Substitutions in a minibinder against ribosomal protein uL6

The target was large ribosomal subunit protein uL6: MASHIGKLPIAIPAGVEVKIEGQNFSAKGAKGSDSYVVPEGITAAVEGNEIVLTAADDLRPTRAKHGLARSIMAGMVKGVHDGYSKTLEIVGTGYRAVAKGQGIEFFLGYSHTITVNPPEGITLKVTDANHVVVEGTDKQVVGQVAANIRKLRAPEPYKGKGIKYSDERILRKAGKAGK

The starting minibinder had the sequence: DVEINMMEEFLKQLKEQKYSDEAIKEFLYNFRKLRKKAEGMSVKLFYAKLQEIFIEVIKKYLNQ

In silico complex, binder last:
């Protein structure tokens, strides 16, 4: 029996162009393009405004491939249409980020600066000295790069100095002198 | 870690289809081998190789 997830059609939003040629799937949208080779035993077809995935049989490996392919292709469609982004905020006097080629040079109070270069599919932007945006078509890669940047100097609990997600709430402890 | 997040999505499919602990252990073993070789590898290439491992495991453990 086919995977429950694999049976769910994938909506094609306006502005996304999808091409299916045999096992070759590609998607192009406002945020970029991506491609994927659908595993043997799974057939993708466009029906109306949706992508439908059909399994060749009910064998367990085919069901596993069916669920996987649907998950990957749905994420690609969203990624090329909406894109994924995360914004980081740099907190602390003297802490900042500056653009350096395609990467970012971070000044975080260490004896040295730290340069982060974007991996394939990621764009790093400095919107101002205290804000960095990680953008890309792959949600997992965007999230991981953002997490790696935050780890360069995670927020400390007293003054909140460090790199945080822009929507992150930091619980602070009172200083030695009390409140 | 991007590589761990990728692995977890494949692992989810193995668990959903109720593959044996032995199948899961082989997948994880080959994932770790791939990671050791992955320096300089693009995200897209890493994904493709991880999917190859997944397909080999689901085929090898068809009845387990």

All structures and binding outcomes here were computed predictions, and none was measured.

The Tyr19Trp variant was set against the starting design, and its predicted binding was far inferior. Tyr19, in a binder loop, had rested against target Arg60, whereas the tryptophan variant could not be placed on the target with confidence. An aromatic ring can lie along an arginine side chain, but the larger indole may not have fitted here. The starting design remained the parent sequence.

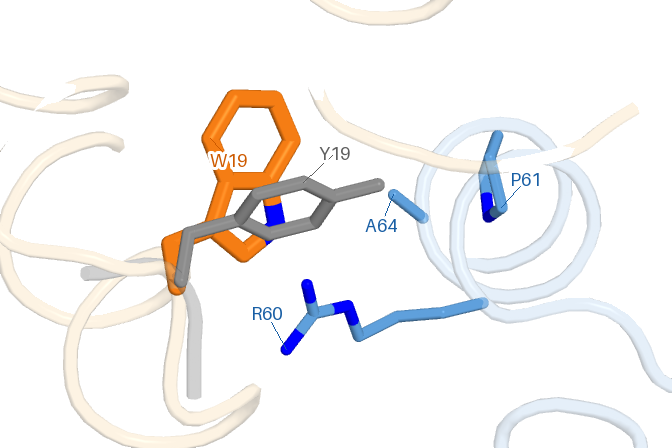
Tyr19Trp laid onto the parent pose near target Arg60, Pro61 and Ala64, with the old side chain gray, the new one orange and target residues blue. These views use one predicted model apiece and draw its polar contacts as dashes; the text goes by what most predictions agree on, which may be fewer bonds.

Val43Met, in binder helix 3, brought a predicted loss in complex formation. Valine had packed against target Val141; methionine instead lay against target Asp138, Lys139 and Gln140, with a backbone hydrogen bond to Asp138. The binder shifted, gaining contacts with target Ser35 and Ser71 but losing others, including the hydrogen bond from its Gln17 to target Arg63. The longer side chain may have fitted only at a cost to the rest of the interface, and it was dropped.

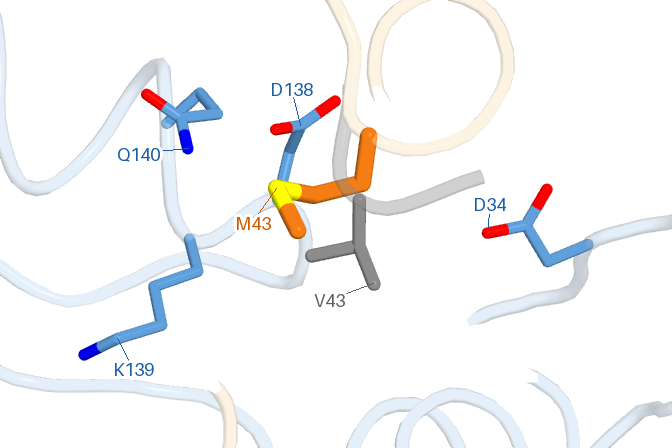
Val43Met with target Asp34, Asp138, Lys139 and Gln140, the old binder laid onto the new pose.

In helix 1, Gln13Glu decreased the binder's predicted affinity and was not kept. Glutamine had sat against target Gly67 and Leu68, and with glutamate no reliable binding arrangement emerged. The two side chains are nearly the same shape, so the likely cost was placing a negative charge against an uncharged patch.

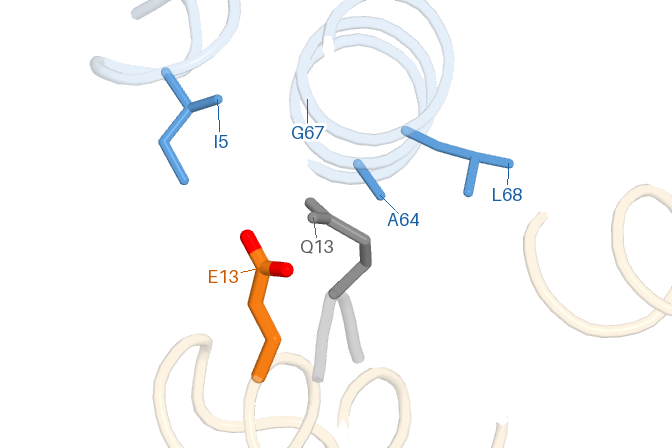
Gln13Glu laid onto the parent pose, with target Ile5, Ala64, Gly67 and Leu68.

Tyr19Phe hindered binding in the prediction and was also discarded. The parent's loop tyrosine had contacted target Arg60, but the variant's position on the target was uncertain. Phenylalanine keeps the ring and lacks only the hydroxyl, which suggested that this group mattered, although the parent's contacts did not show how.

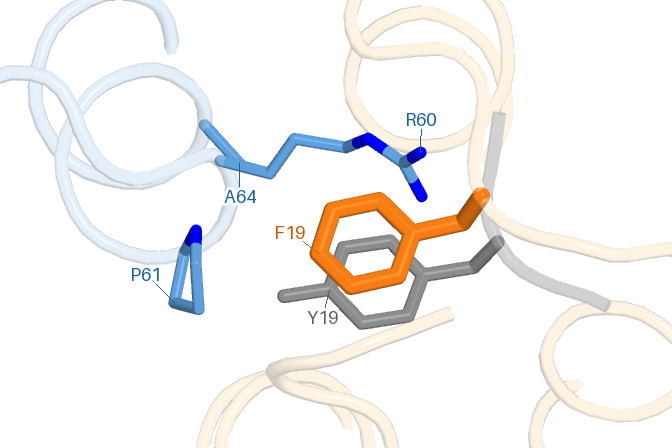
Tyr19Phe beside target Arg60, Pro61 and Ala64.

With Asn5Arg+Met6Phe in helix 1, the binder was expected to fall far short of the parent sequence. Both original residues had only grazed target Gln140, and the variant gave no dependable model of the complex. Added bulk or positive charge could have been responsible, but the two effects could not be separated. Neither substitution was retained.

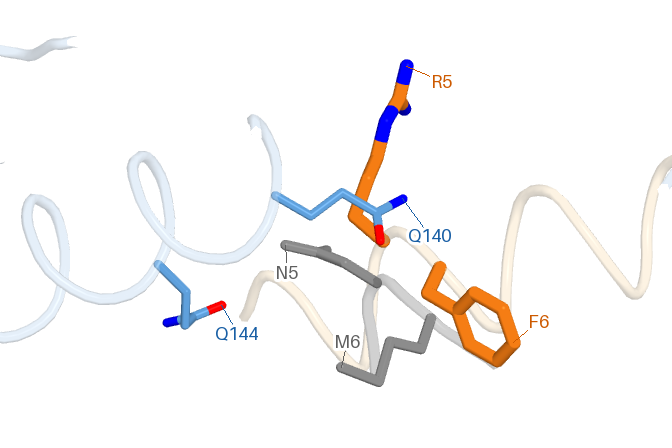
Asn5Arg+Met6Phe laid onto the parent pose, with target Gln140 and Gln144.

The Glu3Gln variant was compared with the parent sequence, and its modelled binding was superior. Neither glutamate nor glutamine at this helix 1 position touched the target consistently, so direct contacts did not explain the gain. Removing a negative charge may have acted indirectly, through the helix or through longer-range electrostatics. This variant became the parent sequence.

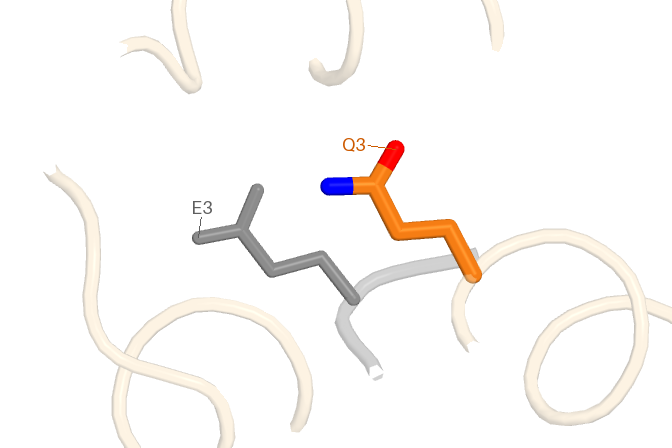
Glu3Gln, with no target residue near enough to be drawn.

For Val43Ile, the computed consequence was a loss in binding. In the new parent, binder Val43 had nestled against target Gln140, Val141 and Gln144. Isoleucine kept Val141 and Gln144 but lost Gln140. Taken with the methionine result, this suggested that the site on the target helix suited a small hydrophobic side chain and gained nothing from extra length. Valine stayed.

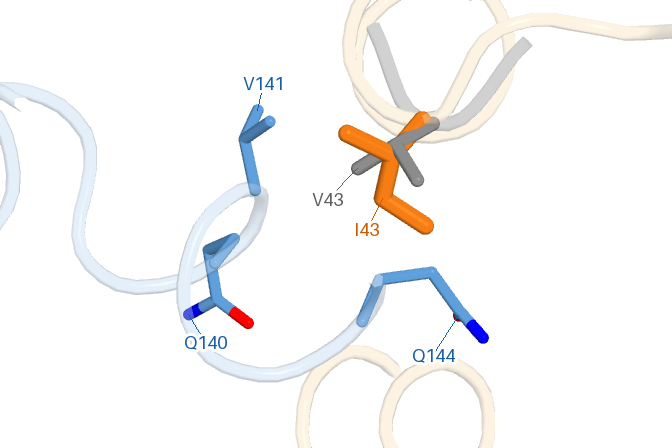
Val43Ile with target Gln140, Val141 and Gln144.

Tyr19Ile greatly decreased predicted affinity and was rejected. Where tyrosine had lain against target Arg60, isoleucine hardly reached it. Binder Leu62 picked up a contact with that arginine, but binder Gln64 lost its backbone hydrogen bond to it. A short, branched side chain apparently could not replace the flat ring and polar tip of tyrosine.

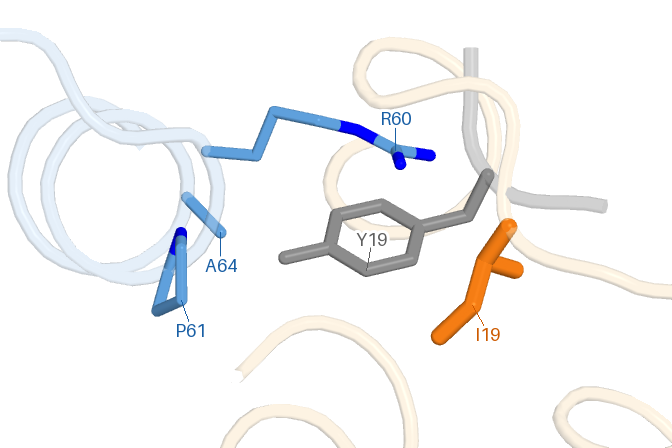
Tyr19Ile near target Arg60, Pro61 and Ala64.

Gln17Tyr, in helix 1, was predicted to hinder binding. Glutamine had packed against target Arg60, Arg63 and Ala64 and hydrogen-bonded to Arg63. Tyrosine preserved a backbone hydrogen bond to Arg60 and the packing with Arg63 and Ala64, but gave up the Arg63 hydrogen bond and the Arg60 packing. The binder also moved, its Val2 leaving target Gly143 and Gln144 for Gly75 and Tyr84. The rigid ring probably could not reproduce the amide's fit, and the parent sequence was unchanged.

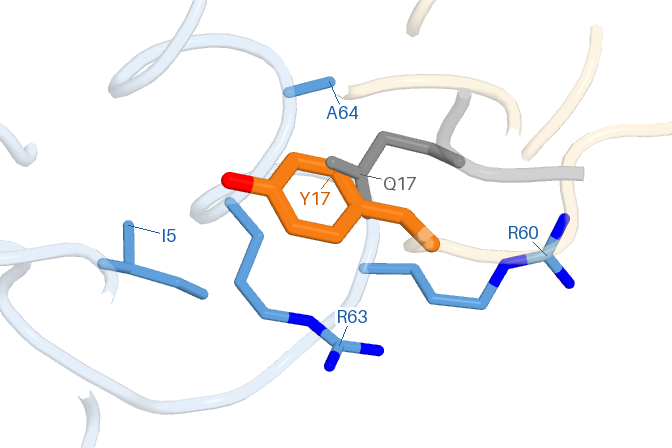
Gln17Tyr among target Ile5, Arg60, Arg63 and Ala64.

Carrying Lys18Trp, the binder was expected to underperform the parent sequence. Lysine in this loop position had made a backbone hydrogen bond to target Arg60, while tryptophan made only glancing contact with it. Because the lost bond involved the backbone, the bulky ring may have altered how the loop sat. Lysine was kept.

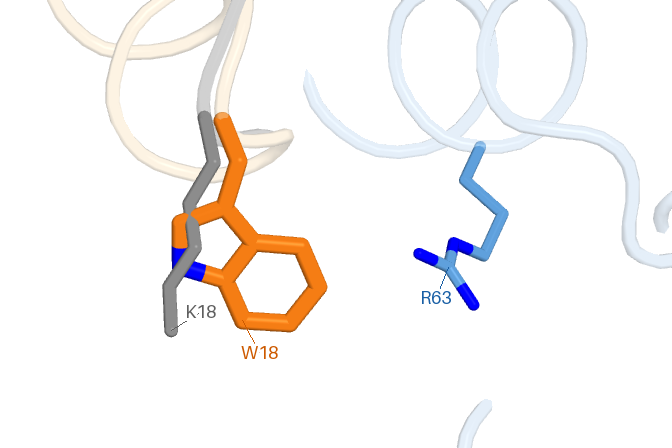
Lys18Trp shown with target Arg63.

Tyr19Trp was tried again, now on the parent containing Glu3Gln, and its predicted binding was once more far inferior. Tyrosine's contact with target Arg60 gave way to a complex that could not be modelled confidently. The improvement at binder position 3 had not made the loop tolerant of the larger ring, and tyrosine remained.

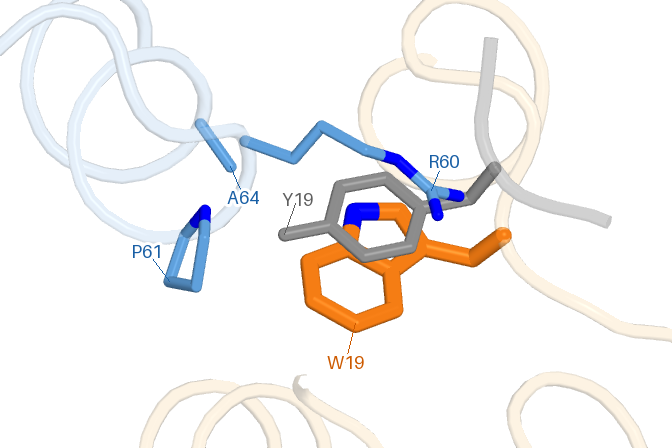
Tyr19Trp with target Arg60, Pro61 and Ala64.

Val2Pro+Gln17Glu, both in helix 1, led to a modelled loss in complex formation. Binder Val2 had contacted target Gly143 and Gln144, whereas proline met target Tyr84 in a shifted pose. Binder Glu17 formed a salt bridge with target Arg63 in place of the hydrogen bond and kept the backbone bond to Arg60, but no longer packed against Arg60 or Ala64. Binder Glu9 also paired with target Arg70. The new salt bridges seemingly did not repay the lost packing, though neither substitution could be blamed alone. Both were dropped.

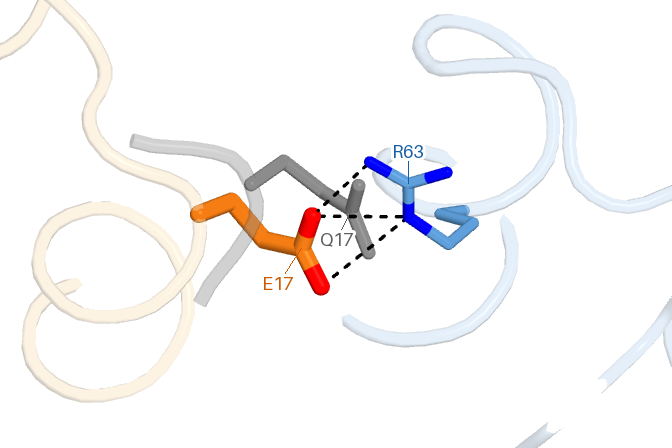
Gln17Glu and target Arg63, with the old binder laid onto the new pose.

Leu62Ala, in the binder's C-terminal loop, increased its predicted affinity. Leucine had packed against target Pro61; alanine held that contact and added a backbone hydrogen bond to target Arg60. The smaller side chain plausibly let the main chain approach closely enough to bond, while its methyl group still met the proline ring. Leu62Ala joined Glu3Gln in the parent sequence.

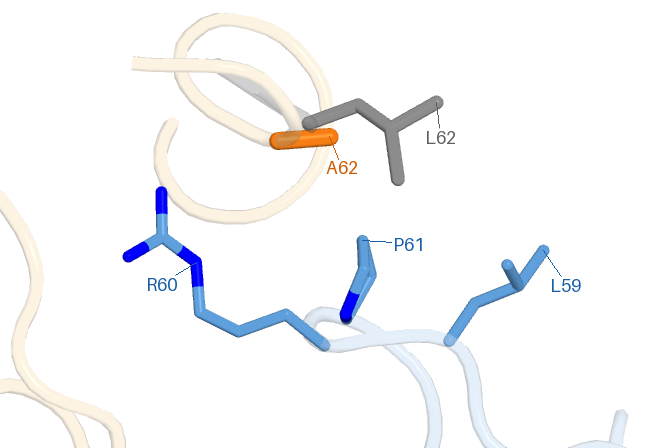
Leu62Ala next to target Leu59, Arg60 and Pro61.

At the same position, Ala62Tyr severely hindered computed binding. Tyrosine still touched target Pro61, but the backbone hydrogen bond to Arg60 disappeared and the pose changed. Binder Gln17 gained hydrogen bonds to the target backbone at Arg63 and Ala64, while binder Val2 lost target Gln140 and Gln144, and binder Gln13 lost target Leu68. This supported the idea that bulk at position 62 held the loop away from Arg60, and alanine was retained.

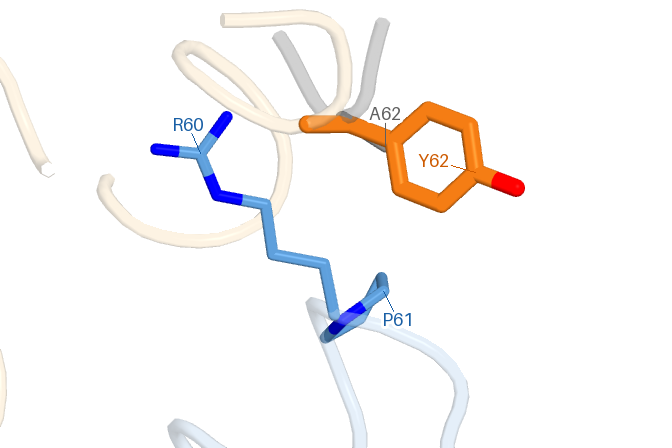
Ala62Tyr with target Arg60 and Pro61.

With Met6Ile+Tyr47Arg included, the binder was predicted to outbind the parent sequence. In helix 1, isoleucine packed against target Gln140 as methionine had. In helix 3, tyrosine's contact with target Ile72 was exchanged for an arginine salt bridge to target Asp138 and a hydrogen bond to Gln140. Binder Glu9 also gained a hydrogen bond to target Gln140, and binder Lys44 a contact with target Val141. Arginine's reach and charge appeared well suited to this polar patch, but neither substitution was tested alone, so the gain belonged to the pair. Both were carried forward.

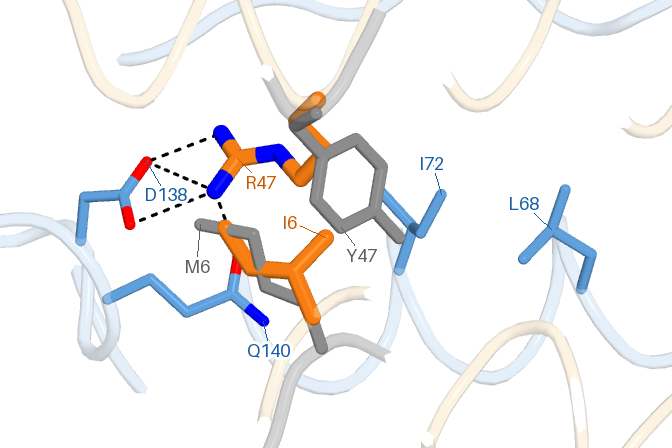
Met6Ile+Tyr47Arg with target Leu68, Ile72, Asp138 and Gln140.

The best design overall carried Glu3Gln+Met6Ile+Tyr47Arg+Leu62Ala. Its interface was modelled with confidence, and it was predicted to bind far better than the starting design. Its sequence was: DVQINIMEEFLKQLKEQKYSDEAIKEFLYNFRKLRKKAEGMSVKLFRAKLQEIFIEVIKKYANQ

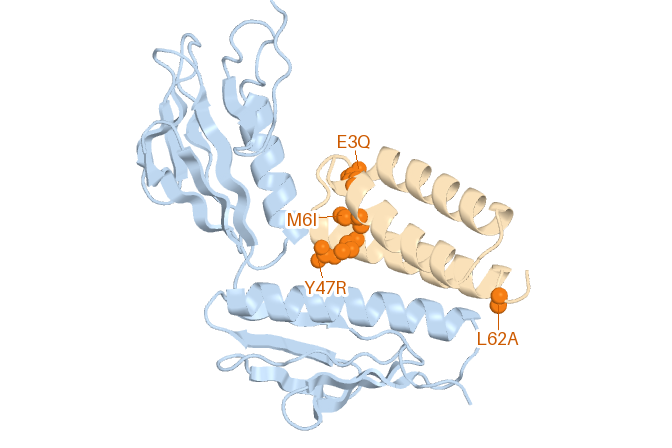
The whole final complex, with the target pale blue, the binder pale orange and side chains that differ from the start as orange spheres.

The predictions favored a binder that fitted closely around target Arg60, Pro61 and Arg63. Binder residues 17, 18, 61, 62 and 64 made backbone hydrogen bonds with Arg60, and the preferred side chains there were a neutral amide at Gln17, lysine over tryptophan at 18, tyrosine over every replacement tried at 19, and a small alanine at 62. Along the same target helix, hydrophobic binder residues Phe10, Phe54 and Ile58 covered the surface from Pro61 to Leu68. They were joined by the binder's uncharged Gln13 and Gln51, the latter hydrogen-bonding to target Tyr36, although of these only position 13 was varied.

From target Asp138 to Gln144, the predictions favored compact hydrophobic binder residues, Val2, Ile6 and Val43, alongside charged partners: binder Arg47 for target Asp138, binder Glu9 for target Gln140 and, nearby, binder Lys44 for target Asp34. Ile6 and Arg47 were supported only as a pair, and glutamine was preferred at binder position 3 without a steady contact. The predictions argued against larger side chains at binder positions 17, 18, 19, 43 and 62, a negative charge at 13, and the combinations Asn5Arg+Met6Phe and Val2Pro+Gln17Glu. Every variant seen to shift the pose fared worse, even when it gained new contacts.